Student: The target is a SET domain-containing protein-lysine N-methyltransferase: MYRIEDQVYAKETGHYGKSLFAKKSFKKDELVFVAFGPIVNQATKYTIPIDYQLKIDPTRPEGNLCKYICHSCEPNLGIRERTLFVAFKDIEKDEEVTVDYAMLGYEYGNELSGEERICHCGRESCRGKLGCYKELLQNLREKYRGYISDYLLKI

The starting design is a 74-residue minibinder: DEDEEVSEEEVKEFIEEVYENTKSIAVKAQAEFYRSLESKSEIFSSKEELKRFVLFLKSEGFLPKNARILERLL

How does it sit?

Tutor: All structures and binding outcomes here are computational estimates, and none has been measured. From the binder's second helix, I25, A29, Q30 and F33 rest against target L84, V34, the F36 to P38 stretch and P61. From its third, R52 and F56 gather around target I39, while E60 forms a salt bridge with target R82.

Student: Binder Q30 lies against target F36 and hydrogen-bonds to the G37 backbone, while E49 grazes target P38, I39 and R60. Does Q30M+E49L weaken binding?

Tutor: Yes, the prediction is far worse, so the start remains the running best. No reliable pose emerges. Both mutations remove polar groups, but their effects cannot be separated.

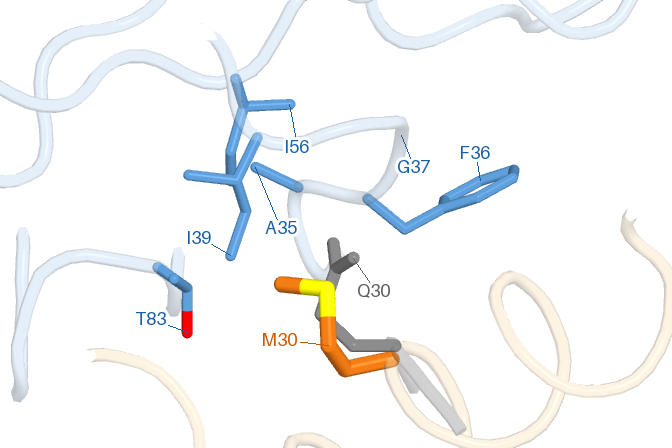
Q30M near target F36 and G37, with the old side chain gray, the new one orange and target residues blue. Here and below, any dashes link polar atoms that lie close in one sampled model; a bond that most other predictions lack is treated as absent in the text.

Student: Binder F33 covers target F36, G37, P38 and P61. R52 hydrogen-bonds to the target's I39 backbone and lies along I39, V40, N41 and L54. What does F33I+R52V do to the strength of the complex?

Tutor: It greatly weakens it in the model. I33 retains only F36, and V52 loses L54 and the backbone bond. Short, branched side chains probably lack the reach, and new hydrogen bonds from binder Y34 and S45 do not compensate.

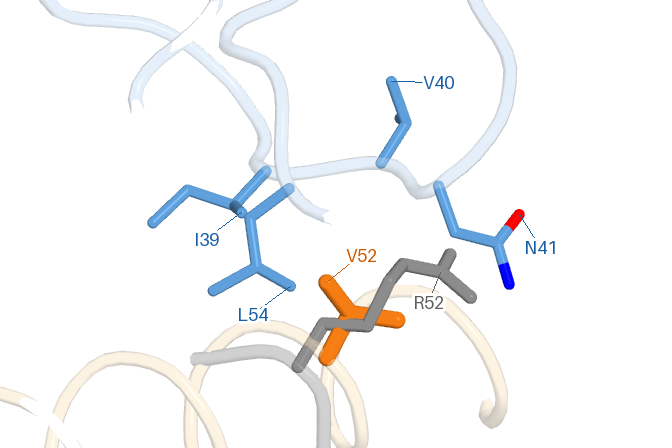
R52V beside target I39, V40, N41 and L54.

Student: Categorise Q30V+F56V, which replaces the glutamine at target F36 and G37 and the ring against target I39 and I50.

Tutor: Strongly affinity-reducing, by prediction. V30 touches I39 instead, V56 only skims I50 and L54, and binder R52 loses its backbone bond. Shrinking both residues plausibly leaves this hydrophobic patch underfilled.

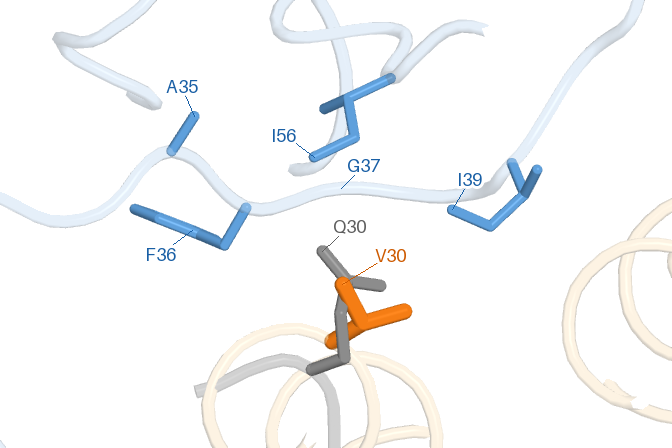
Q30V with target F36, G37 and I39.

Student: Binder E49 is at the fringe, and E60 pairs with target R82 but sits near the like-charged E81. Does E49Q+E60F bind less or more avidly than the running best?

Tutor: About equally, the model suggests, so it is not kept. Q49 hydrogen-bonds to the target's I39 backbone, and F60 rests on E81 and R82. These contacts and the relief of repulsion may offset the lost salt bridge.

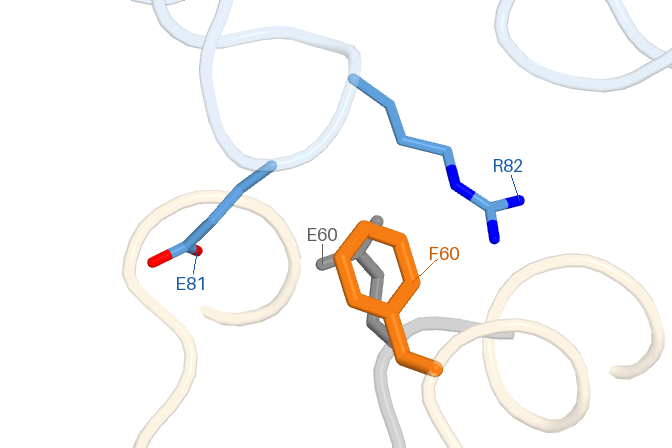
E60F beside target E81 and R82.

Student: Binder L55 only brushes target L54, and Q30 contacts F36 and G37. Should Q30M+L55F be avoided?

Tutor: Not necessarily; it is predicted to be neutral, and the start stays. M30 nestles against target F36, I39 and I56, and F55 against D51 and L54. Methionine can thus be accommodated at 30, which casts suspicion on E49L in the earlier pairing, unless F55 compensates here.

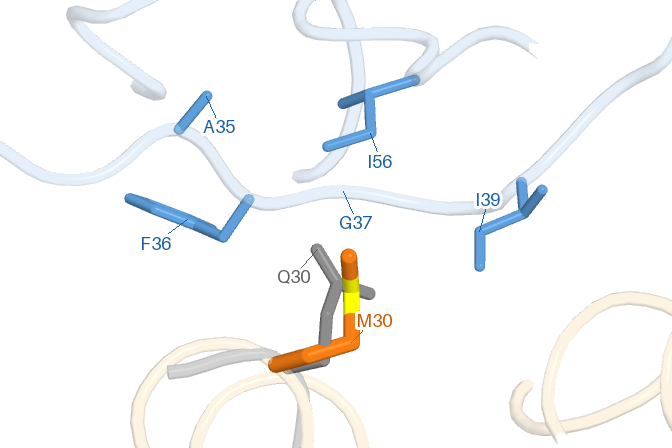
Q30M among target F36, G37, I39 and I56.

Student: Binder Y34 lightly touches target G37 to I39, and R52 bonds to the I39 backbone. Would ordering Y34E+R52F give me a better binder?

Tutor: No, a much worse one is expected, with no dependable pose. Phenylalanine cannot donate arginine's hydrogen bond, and glutamate puts charge where a ring was. Either could be responsible.

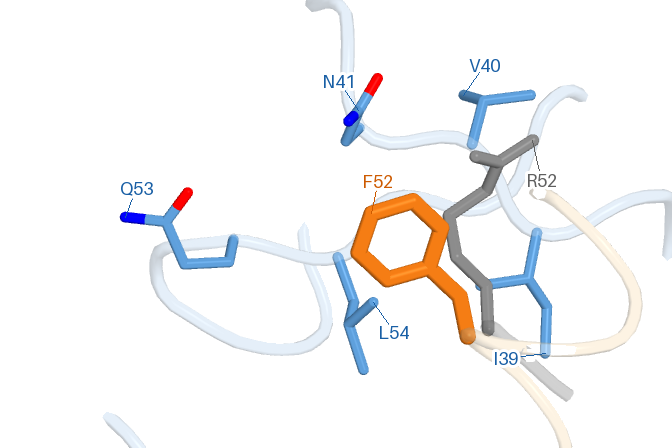
R52F overlaid on the earlier design's pose, near target I39, V40, N41 and L54.

Student: Back to binder Q30, at target F36 and G37, and F56, at I39 and I50. Does Q30N+F56L weaken binding?

Tutor: Yes, severely in the prediction, and the binder has no convincing placement. Both mutations conserve chemical character but reduce size, so reach may matter at one or both positions.

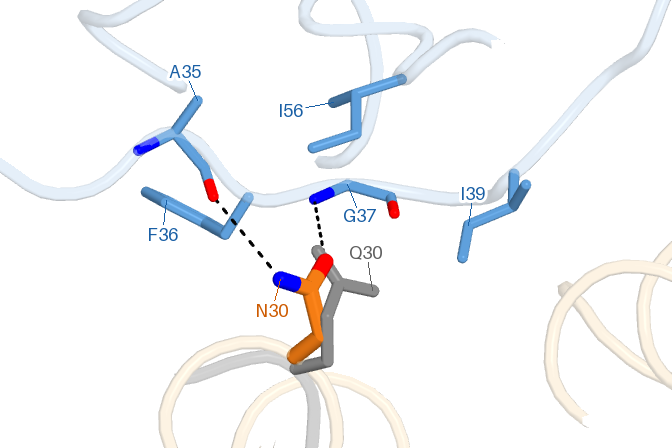
Q30N near target F36, G37 and I39.

Student: What does F33V+E60Y do to the complex? It replaces the ring over target F36 to P38 and P61, and the partner of target R82.

Tutor: Nothing notable to its computed strength, so it is set aside. V33 touches target Y2 and F36, Y60 leans on R82, and binder A26 gains contacts with target E81 and L84. A ring at 33 seems dispensable here, which points toward R52V in the F33I mutant without proving it.

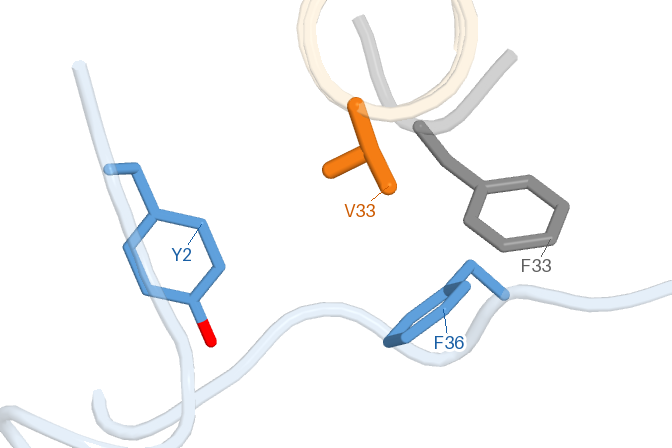
F33V by target Y2 and F36, with the old binder overlaid on the new pose.

Student: Binder A29 touches target V34, and F33 spans F36 to P38 and P61. How would you categorise A29L+F33L?

Tutor: Affinity-neutral in the model, so we keep the start. L29 adds target Y2, while L33 holds G37, P38 and P61 but gives up F36. The gain and loss may cancel.

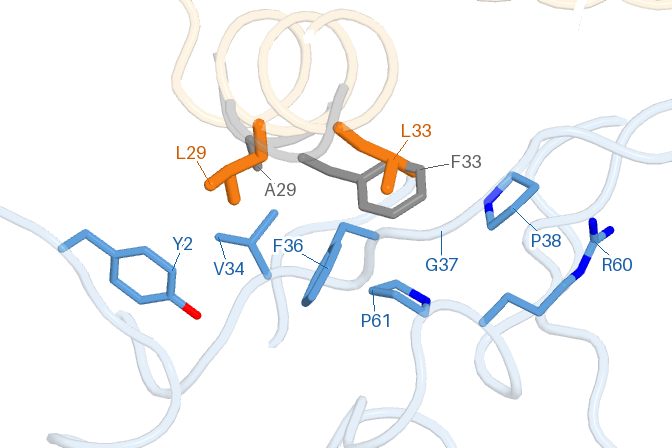
A29L and F33L with target Y2, V34, F36, P38 and P61.

Student: Binder S59 grazes target D51 and R82, and A67 makes no lasting target contact. Does S59L+A67K bind less or more avidly than the running best?

Tutor: More avidly, by prediction, and it becomes the running best. L59 fits against D51 and R82, with its backbone hydrogen-bonded to R82, and binder R52 now bonds to target N41. K67 stays off the interface. Leucine covering the nonpolar parts of those charged side chains is the likelier cause, though it is not tested alone.

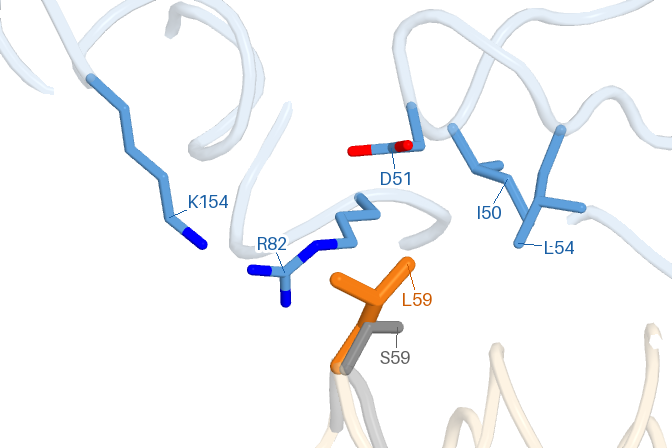
S59L among target I50, D51, L54 and R82.

Student: From this new base, should V18T+Y34Q be avoided? Binder V18 has no regular target contact, and Y34 skims target G37 to I39.

Tutor: Yes, predicted binding drops sharply, and no trustworthy pose remains. Such sparse contacts don't explain that. Both mutants that replace Y34 fare badly, so its ring may support the binder's fold, although V18 could do so too.

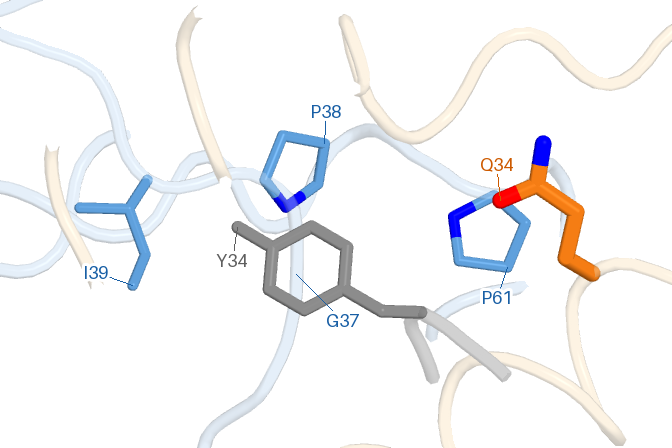
Y34Q overlaid on the earlier design's pose, near target G37, P38 and I39.

Student: Binder E49 now has no steady target contact, and L55 brushes target L54. Would ordering E49R+L55K give me a better binder?

Tutor: No, the model expects a far worse one. Neither new residue engages the target, and binder I25, Q30 and R52 lose contacts with target L84, F36 and N41, respectively. Added positive charge around R52 may disturb how the helices sit.

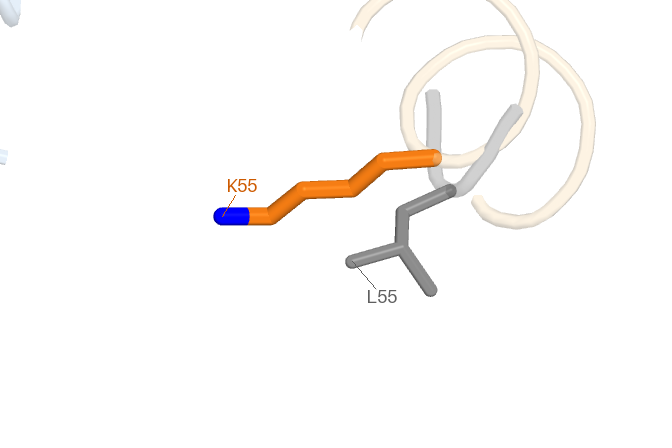
L55K, with the old binder overlaid on the new pose and no target residue close enough to draw.

Student: Binder I25 touches target L31 and L84. R52 bonds to target N41 and the I39 backbone, and lies against V40 and L54. Does I25L+R52K weaken binding?

Tutor: No, predicted binding looks unaffected, and the running best stands. L25 keeps L84, and K52 lies along I39, V40 and N41 without arginine's hydrogen bonds. A long, positive side chain may therefore matter more than those particular bonds.

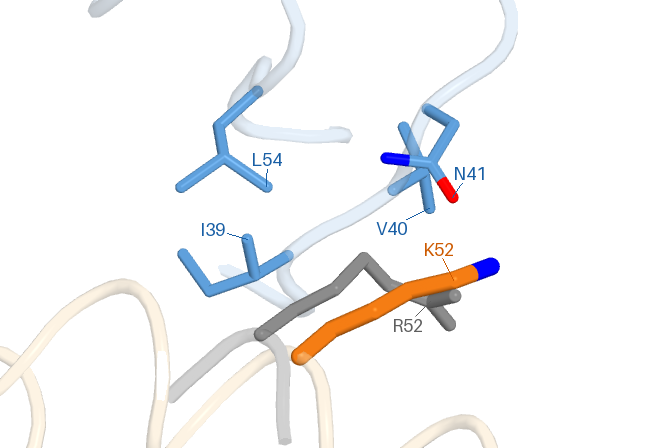
R52K beside target I39, V40, N41 and L54.

Student: Binder A26 lightly touches target V34, E81, T83 and L84, and R52 has those same bonds to I39 and N41. What does A26L+R52D do to the complex?

Tutor: It weakens it in the prediction. L26 meets target R82, and D52 touches I39, N41 and L54 without hydrogen bonding. Binder E49 gains a salt bridge to target R60, but it is not enough. A short, negative residue probably suits 52 poorly, though L26 may contribute.

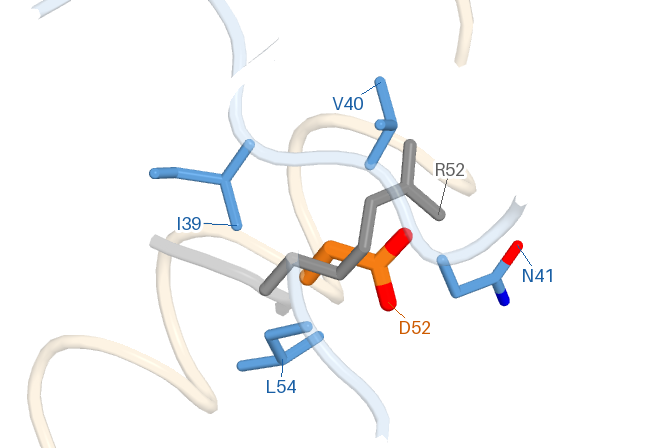
R52D with target I39, V40, N41 and L54.

Student: Binder D3 has no steady target contact, while F33 covers target F36 to P38 and P61. Which category does D3Y+F33Y fall into?

Tutor: Affinity-enhancing, as modelled, and both mutations are carried forward. Y33 covers the same residues, and Y3 does not engage the target, so the contacts leave the gain unexplained.

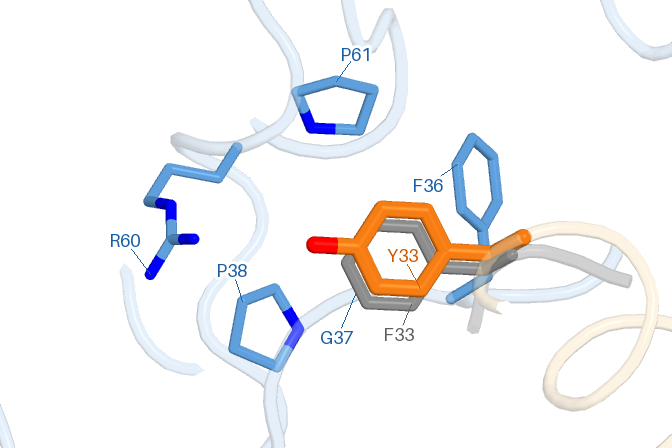
F33Y against target F36, G37, P38 and P61.

Student: Binder A29 sits on target V34, and E49 grazes P38 and I39. Does A29R+E49I bind less or more avidly than the running best?

Tutor: Less avidly, the model says. R29 reaches target V34 and F36 but brings positive charge near target R3. I49 makes no lasting contact, and binder R52 slips off target V40 and L54. Repulsion at 29 or lost polarity at 49 could explain it.

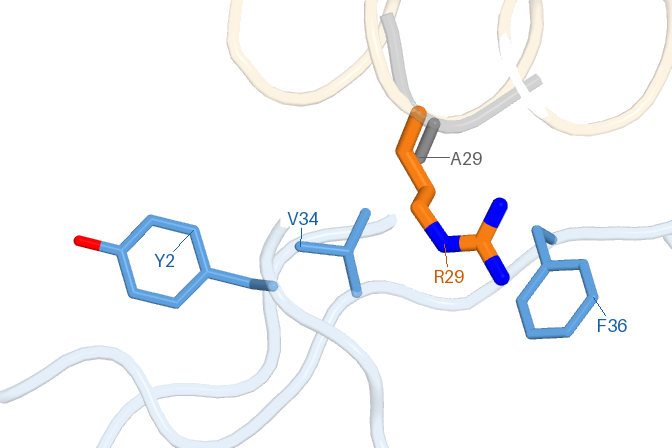
A29R near target Y2, V34 and F36.

Student: Binder N21 makes no regular target contact, and Y33 lies over target F36 to P38 and P61. Should N21T+Y33F be avoided?

Tutor: Not necessarily; it is computed to be neutral, and the running best stays. F33 makes the same contacts, and T21 remains off the interface. The hydroxyl at 33 thus seems to add little, hinting that D3Y contributed to the earlier gain, unless T21 masks a loss.

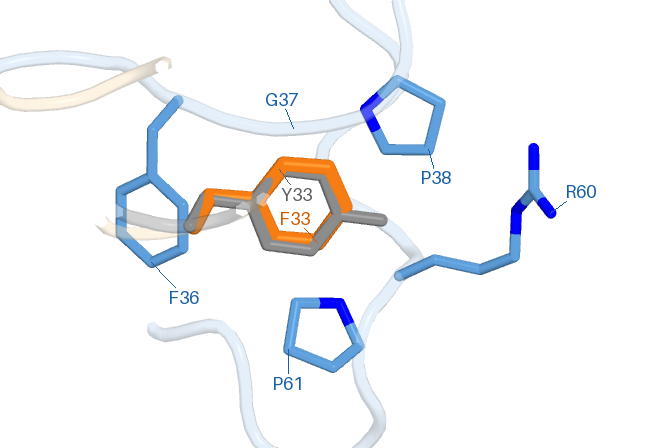
Y33F against target F36, G37, P38 and P61.

Student: Which design is best overall?

Tutor: The one carrying D3Y+F33Y+S59L+A67K, which has a confidently modelled interface and is predicted to bind far better than the start: DEYEEVSEEEVKEFIEEVYENTKSIAVKAQAEYYRSLESKSEIFSSKEELKRFVLFLKLEGFLPKNKRILERLL

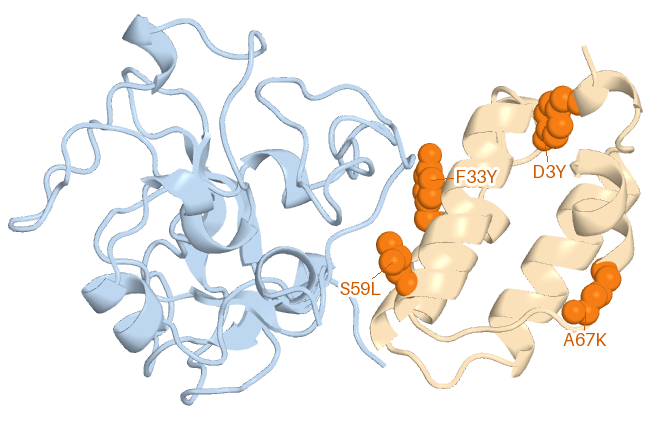
The final complex, with the target pale blue, the binder pale orange and side chains that differ from the start as orange spheres.

Student: What does this target want from a binder?

Tutor: The predictions favor broad coverage of the target's F36 to N41 loop. On the binder, that means a long, positive residue at 52, glutamine or possibly methionine at 30, and phenylalanine at 56 against target I39 and I50. Tyrosine or phenylalanine suits 33, though leucine and valine pass in some pairings. Nonpolar residues at 25 and 29 meet target L84 and V34, leucine at 59 covers D51 and R82, and 60 accepts glutamate or an aromatic ring.

They disfavor shortening 30 and 56 together, replacing Y34, or putting valine, phenylalanine or aspartate at 52. Mutants with positive charge at 29, 49 or 55, or a hydrophobic residue at 49, also fare poorly. Since every mutation comes paired with another, each of these preferences remains an inference.